A histidine flanked by cysteines, near the start of a helix, is the most distinctive residue of this site on CopZ, a copper chaperone from Enterococcaceae. An asparagine precedes it, and several lysines lie farther along the chain. The binder was an antibody Fv, numbered here sequentially along each chain. Its residues carry the label VH or VL, and all others belong to the target.

Target sequence: MKQKIKIDGMSCNHCVAKVEKAVSELDGVDKIKVKLKDAEAKVKFDETKIPLDKVLEVITDLGYDASSI

Starting design: VH: QVQLVQSGAEVKKPGSSVKVSCKASGGTFSSDNIHWVRQAPGQGLEWMGIIYPLDDVTYYNQRFKGRVTITADESTSTAYMELSSLRSEDTAVYYCAREPPYDGDAGPMVVWGQGTLVTVSS VL: DIVMTQTPLSLSVTPGQPASISCRSSQSLLDNHGKNHLHWYLQKPGQSPQLLIYEASNRASGVPDRFSGSGSGTDFTLKISRVEAEDVGVYYCMQALEFPQTFGQGTKLEIK

Predicted structure:
Amino acid sequence: MKQKIKIDGMSCNHCVAKVEKAVSELDGVDKIKVKLKDAEAKVKFDETKIPLDKVLEVITDLGYDASSI
Amino acid sequence: QVQLVQSGAEVKKPGSSVKVSCKASGGTFSSDNIHWVRQAPGQGLEWMGIIYPLDDVTYYNQRFKGRVTITADESTSTAYMELSSLRSEDTAVYYCAREPPYDGDAGPMVVWGQGTLVTVSS
Amino acid sequence: DIVMTQTPLSLSVTPGQPASISCRSSQSLLDNHGKNHLHWYLQKPGQSPQLLIYEASNRASGVPDRFSGSGSGTDFTLKISRVEAEDVGVYYCMQALEFPQTFGQGTKLEIK
Repeated sequence: MKQKIKIDGMSCNHCVAKVEKAVSELDGVDKIKVKLKDAEAKVKFDETKIPLDKVLEVITDLGYDASSI
Repeated sequence: QVQLVQSGAEVKKPGSSVKVSCKASGGTFSSDNIHWVRQAPGQGLEWMGIIYPLDDVTYYNQRFKGRVTITADESTSTAYMELSSLRSEDTAVYYCAREPPYDGDAGPMVVWGQGTLVTVSS
Repeated sequence: DIVMTQTPLSLSVTPGQPASISCRSSQSLLDNHGKNHLHWYLQKPGQSPQLLIYEASNRASGVPDRFSGSGSGTDFTLKISRVEAEDVGVYYCMQALEFPQTFGQGTKLEIK
């Protein structure tokens, strides 16, 4: 499954690296790409292994506001 | 005052791995971000990735996904870059470069190591 | 990826004459705080790259004032008011706005 996510609160490339690391380490996530300037990310994941809400929760636990688009 | 000293030149066979070290002196290693950049003979500069030693976070250029690993050892103030499954196209000078703490987002690479020539030949 | 395009790729300059190098990015490098994430590096023959200009227009420590940078957004220029023999090498622009960070192709400066 491919999903576009809005991520508010990222201010720097270190923030991008933290989000991509945390999400890519989740079992069932194949790929994530964050675009800092657009405050967005694209996530490819296996929805039978991990629900989208868990992906959003991980990003929120880092201190950012995450929602599906 | 800050210096980056890299390990010496290496000659490798295709399919092997290389690990280049980059030792920092004269500064605070944990707050500095370390980039890796390579340059094939007669070619331009190619950014490989970065490590943020403070929280051990890395980001890699997707061109190298699965083949490059960047690590840091704070106790020795040393960063490492390992490139696996070497090909002849990986023959290059490999640089480490220091991005010090900077006002704002990503800063420039201010201090560069002397470079490490890695030659991949059959 | 943000593509960085330099022109010219090669430049031959009489000592004492000015030089100008253009760098264009495929996307704006201007952030929400008004900073351009564009840096210039010089690689002298046989040496590691060295920082010349950061954030489009700021000279790095120890860089002579004959070097200046200008531009914003997608169009940037490096100027050398009077080229000296020690300025020989390859000049690279680089964007640090987003990953992967990317360089221009390089501009080789020679003395004729």

All structures and outcomes below were computed, and none was confirmed by experiment.

At the start, VH Y52 and VH D55 met target H14, while VH V57 and VH Y59 lay along the same helix. The VL loops made backbone hydrogen bonds to target N13, K33 and K37.

## Step 1: VH 55 and 57

VH D55->Y together with VH V57->L was predicted to weaken binding greatly, so the starting design remained the running best. The aspartate had hydrogen-bonded to target H14, and the valine had rested against H14, A17 and K18. The variant could not be placed reliably. Loss of the carboxylate and added bulk against the helix were both plausible causes.

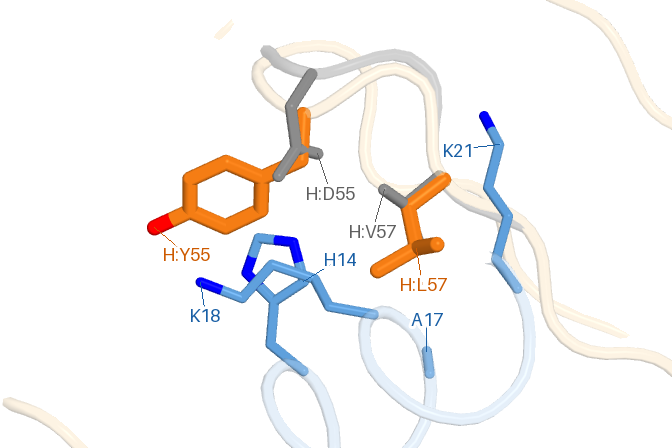
VH D55->Y and VH V57->L laid onto the earlier pose, with old side chains in gray, new ones in orange and target H14, A17, K18 and K21 in blue. In every panel, a dashed line is a polar contact in that particular model; some don't hold up in repeat predictions, and the text doesn't count them.

## Step 2: VH 106 and 110

With VH A106->E and VH V110->D, the modelled interface improved, and both were carried forward. The alanine had only grazed target N13. The longer glutamate lay against C12 and N13 and hydrogen-bonded to both the backbone and the side chain of N13, whose amide groups are natural partners for a carboxylate. VH 110 had no lasting target contact before or after. The glutamate was therefore the likelier contributor, although it was not tested alone.

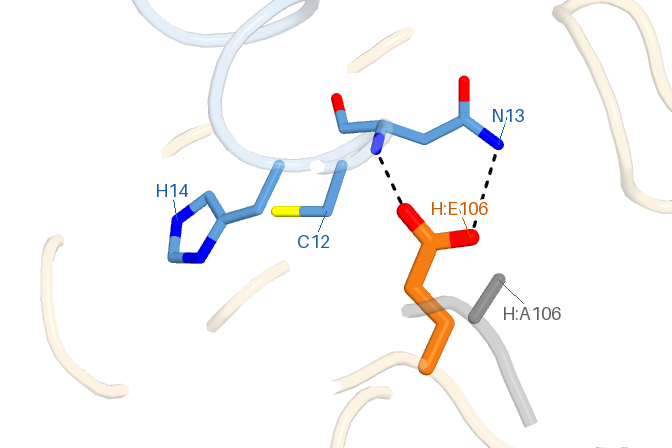
VH A106->E beside target C12, N13 and H14.

## Step 3: VH 57 and VL 96

Pairing VH V57->W with VL A96->S brought a large predicted loss, and neither was kept. The valine had sat against target A17 and K18, and the alanine had made a backbone hydrogen bond to N13. No dependable arrangement emerged for the variant. An indole may have been too large for the space beside the helix, but the serine could also have disturbed its loop.

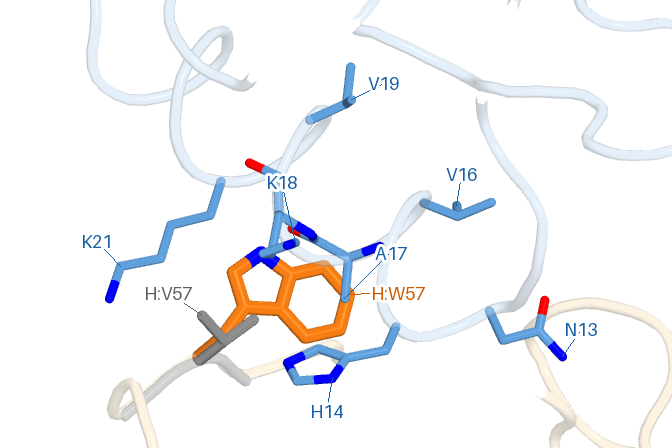
VH V57->W overlaid on the earlier pose, near target H14, A17, K18 and K21.

## Step 4: VH 52 and 57

The replacements VH Y52->F and VH V57->L were predicted to be damaging, leaving the running best unchanged. Phenylalanine preserved the ring contact with target H14, and leucine reached K21 as well as A17 and K18. Elsewhere, VL L97 gained contact with K37, but VH D56 lost its backbone hydrogen bond to K21. The longer leucine may have nudged its neighbour out of position.

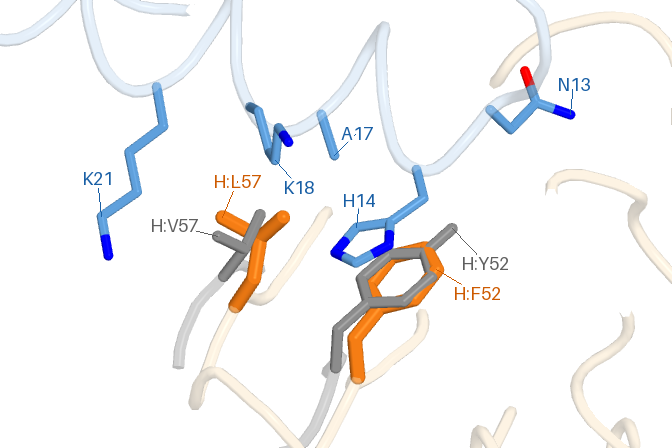
VH Y52->F and VH V57->L with target H14, A17, K18 and K21.

## Step 5: VL 99

VL F99->R was predicted to weaken binding sharply and was dropped. The phenylalanine had covered target N13 and V16 while making a backbone hydrogen bond to K33. With arginine, the position of the Fv became uncertain. A flexible, charged side chain was probably a poor substitute for a flat, nonpolar ring against V16.

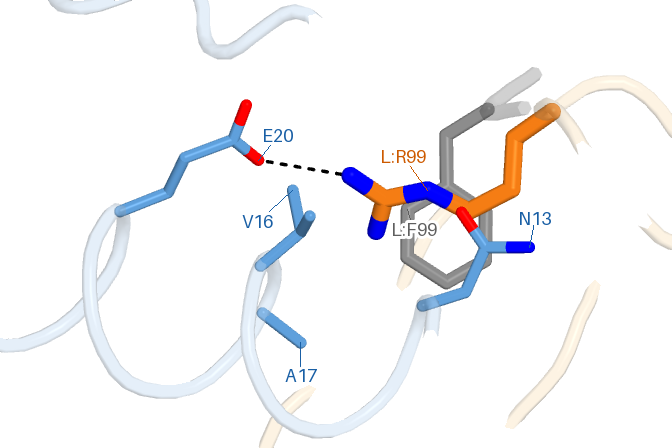
VL F99->R near target N13, V16, A17 and E20.

## Step 6: VL 30 and 97

VL L30->N with VL L97->V gave a predicted gain and became the running best. VL 30 kept its backbone hydrogen bond to target K37. VL 97 gave up its backbone hydrogen bond to N13, and the valine only brushed N13 and L36. These contacts did not explain the gain, and neither replacement could be credited separately.

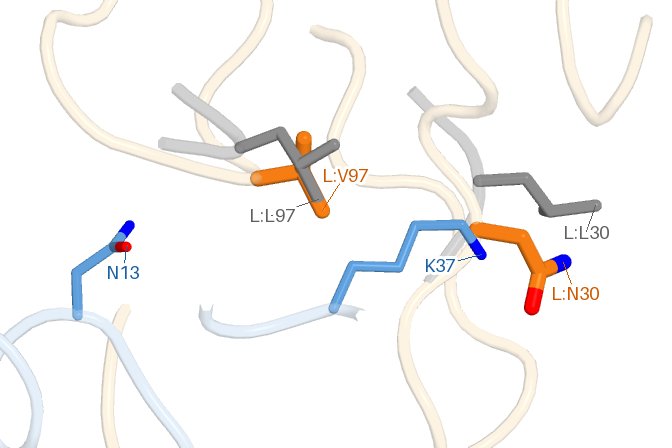
VL L30->N and VL L97->V with target N13 and K37.

## Step 7: VH 59 and VL 100

The modelled interface deteriorated severely with VH Y59->R and VL P100->T, and both were discarded. The tyrosine had lain across target A17 and E20 and hydrogen-bonded to E20, whereas the proline had made only glancing contact with K33. The variant had no trustworthy placement. Arginine can pair with glutamate in principle, but losing the aromatic ring, the proline's rigidity or both may have mattered more.

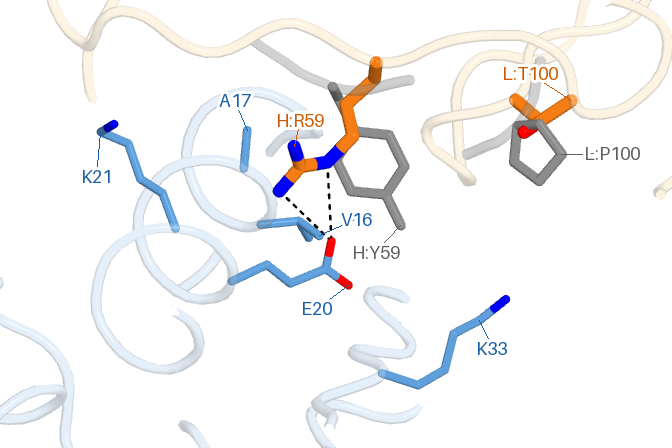
VH Y59->R and VL P100->T near target A17, E20 and K33.

## Step 8: VH 52 and 57 again

VH Y52->F and VH V57->L, now made on the newer running best, again produced a predicted loss and were not retained. Here the tyrosine had both touched target H14 and hydrogen-bonded to its backbone. Phenylalanine, lacking the hydroxyl, kept only the packing, while leucine once more extended from A17 and K18 to K21. Either the missing hydroxyl or the extra bulk could have been responsible, and reaching more of the target did not imply a better fit.

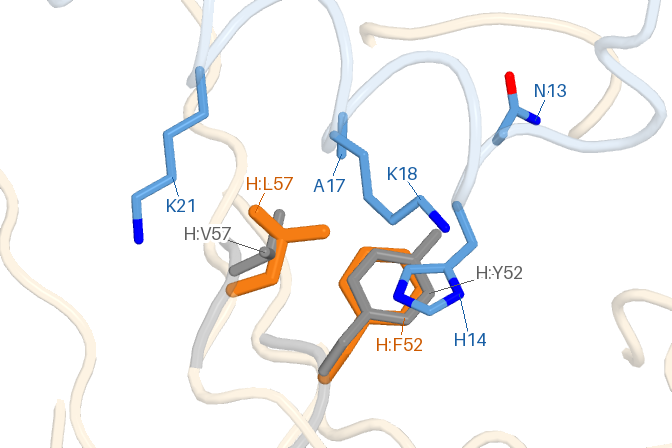
VH Y52->F and VH V57->L beside target H14, A17, K18 and K21.

## Step 9: VH 107

VH G107->A was predicted to be advantageous and joined the running best. Neither residue held a persistent contact with the target. Nearby, VH Y102 came to rest on target C12, and VH E106 lost its hydrogen bond to the N13 side chain. The backbone hydrogen bond to K37 passed from VL N30 to VL S28. Because alanine allows fewer backbone conformations than glycine, the benefit may have come from steadying CDR-H3.

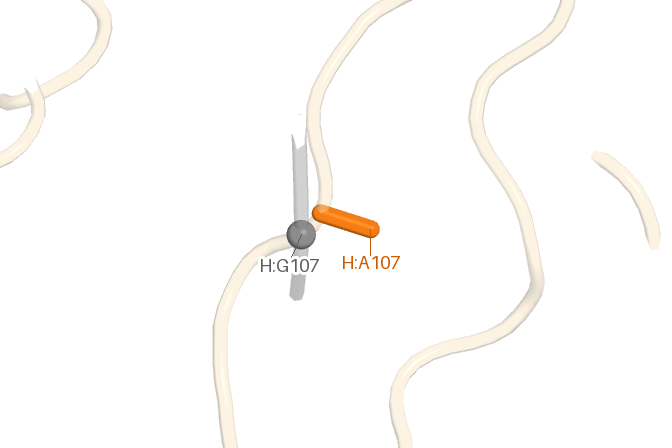
VH G107->A, with no target residue close enough to be drawn.

## Step 10: VH 55

A large predicted loss followed VH D55->S, so the aspartate stayed. It had hydrogen-bonded to target H14, and the serine variant could not be positioned with confidence. Serine can also form hydrogen bonds, but it is shorter and uncharged. This single replacement suggested that reach, negative charge or both mattered beside H14 and the nearby K18.

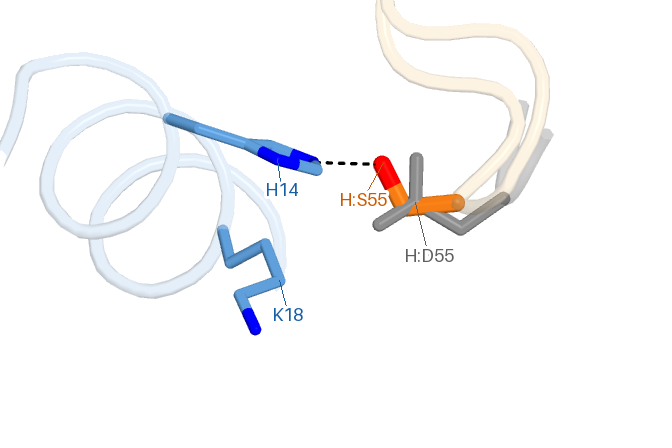
VH D55->S next to target H14 and K18.

## Step 11: VH 55 and 59

Combining VH D55->E and VH Y59->P was predicted to be highly damaging, and the running best stood. Glutamate kept the hydrogen bond to target H14 and leaned on H14 and K18. Proline lost the tyrosine's packing against A17 and E20 and its hydrogen bonds to E20 and K33. VH V57 also parted from K18, and VH E106 from N13. New contacts from VH Y102 to S11, VL N32 to A39 and VL H37 to L36 did not compensate. Proline seemed the likelier cause, though the glutamate could not be cleared.

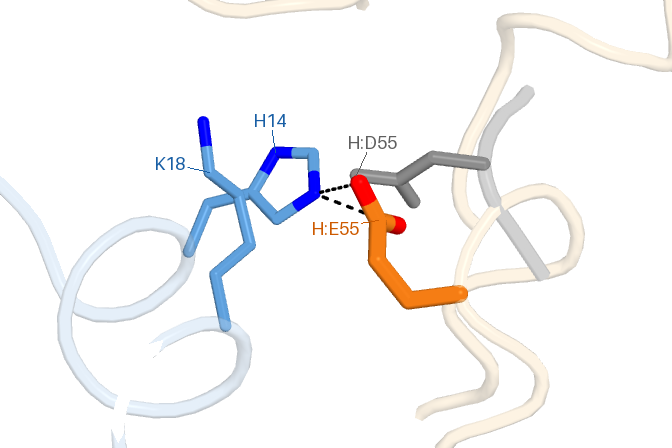
VH D55->E with target H14 and K18.

## Step 12: VL 99 again

With VL F99->I, the modelled interface deteriorated greatly, and the replacement was rejected. Isoleucine held none of the ring's contacts with target N13 and V16, nor the backbone hydrogen bond to K33. The Fv shifted, forming hydrogen bonds from VH N33 to H14, VL Q27 to K37 and VL K35 to the S11 backbone. Meanwhile VH V57, VH Y59 and VH E106 lost their packing against K18, E20 and C12, respectively. Hydrophobicity alone appeared insufficient without the ring's shape.

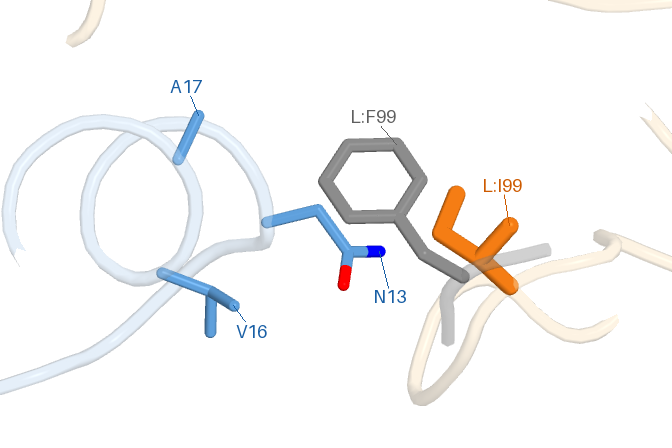
VL F99->I beside target N13, V16 and A17.

## Step 13: VH 52 and VL 99

VH Y52->H plus VL F99->W was predicted to weaken binding severely, and neither was adopted. The original rings had met target H14 and the N13 and V16 patch, respectively. Although both replacements were aromatic, no reliable complex was obtained. Tryptophan may have been too large, or histidine too small and polar.

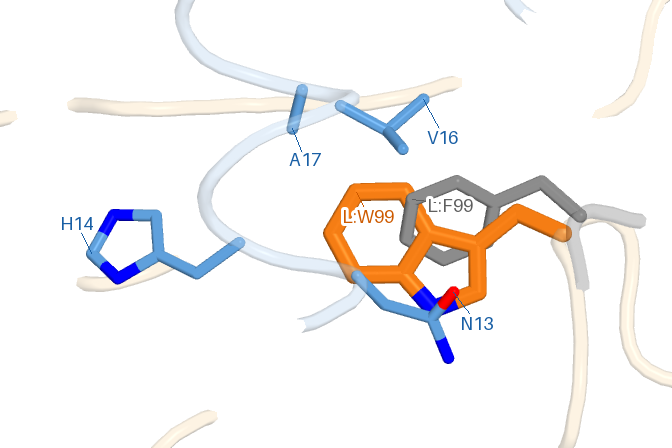
VL F99->W superimposed on the earlier pose, with target N13, H14, V16 and A17.

## Step 14: VH 106 and VL 97

VH E106->L and VL V97->S led to a predicted loss and were set aside. Leucine lost the glutamate's packing against target C12 and N13 and its hydrogen bond to the N13 backbone. Serine, like valine, only skimmed N13 and L36, adding a faint touch on K37. The contacts pointed to the missing carboxylate, since a leucine side chain cannot accept a hydrogen bond, but the serine may have contributed.

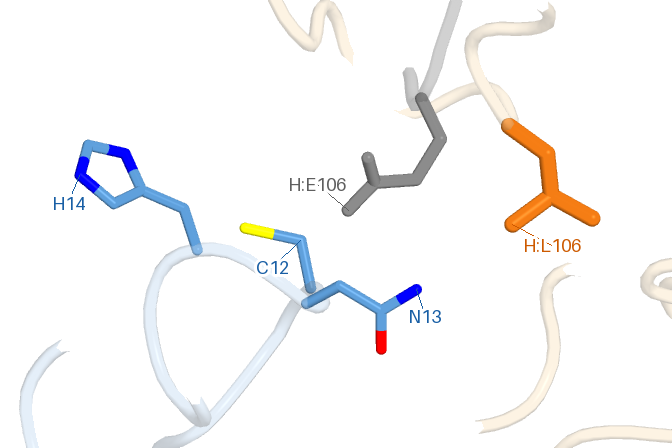
VH E106->L near target C12, N13 and H14.

## Step 15: VL 97 and 99

Together, VL V97->S and VL F99->V were predicted to be very damaging, and the running best was kept. VL 97 had been marginal to the interface, whereas the phenylalanine had engaged target N13, V16 and K33. How the variant would sit remained unclear. VL V97->S had also been present in the milder loss of step 14, so removal of the ring was probably the main cost.

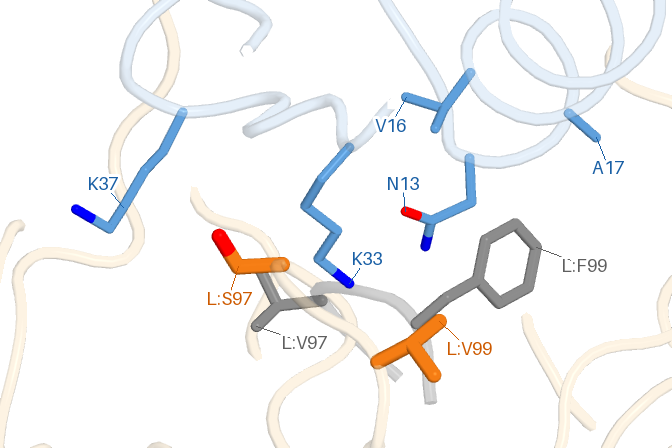
VL V97->S and VL F99->V with target N13, V16, K33 and K37.

## Step 16: VL 97

VL V97->Y was predicted to weaken binding, and valine was retained. In place of light contact with target N13 and L36, the tyrosine pressed against K37. However, VL S28 lost its backbone hydrogen bond to that lysine, and VH Y102 left C12. The large ring seemed to gain its contact at the expense of existing ones.

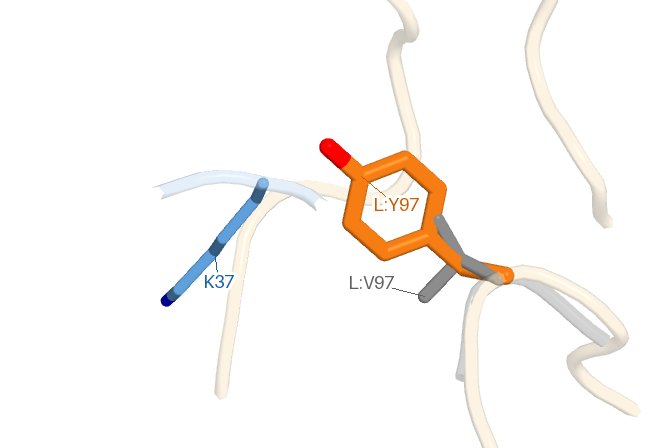
VL V97->Y beside target K37.

## The overall best design

The design from step 9 finished best, with a large predicted gain over the start and a moderately confident modelled interface. It carried VH A106->E, VH G107->A, VH V110->D, VL L30->N and VL L97->V.

Final design: VH: QVQLVQSGAEVKKPGSSVKVSCKASGGTFSSDNIHWVRQAPGQGLEWMGIIYPLDDVTYYNQRFKGRVTITADESTSTAYMELSSLRSEDTAVYYCAREPPYDGDEAPMDVWGQGTLVTVSS VL: DIVMTQTPLSLSVTPGQPASISCRSSQSLNDNHGKNHLHWYLQKPGQSPQLLIYEASNRASGVPDRFSGSGSGTDFTLKISRVEAEDVGVYYCMQAVEFPQTFGQGTKLEIK

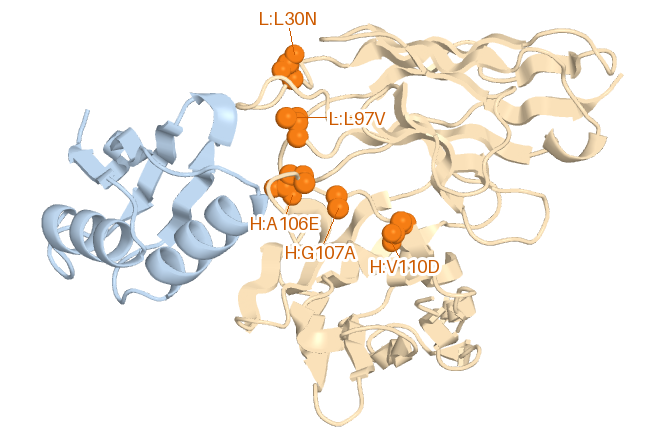
The whole final complex, with the target in pale blue, the binder in pale orange and side chains that differ from the start as orange spheres.

## What this target wants

The predictions favored a binder that surrounded target N13 and H14 and continued along their helix. The clearest preferences, supported by single replacements, were phenylalanine at VL 99 against N13 and V16, and aspartate at VH 55 for H14. Paired replacements supported, less directly, glutamate at VH 106 for the N13 backbone, tyrosine at VH 52 against H14, a compact valine at VH 57 over A17 and K18, and tyrosine at VH 59 for A17, E20 and K33.

Around this core, the final model had VH Y102 against target C12, a salt bridge from VL E98 to target K35, and backbone hydrogen bonds from VH D56, VL S28 and VL A96 to K21, K37 and N13, respectively. Alanine was favored over glycine at VH 107, and valine over tyrosine at VL 97, even though neither made much contact.

The predictions argued against exchanging the VL 99 ring for a charged or branched side chain and against shortening VH 55 to serine. More tentatively, they disfavored adding bulk at VH 57, replacing the tyrosines at VH 52 and VH 59, or making VH 106 nonpolar.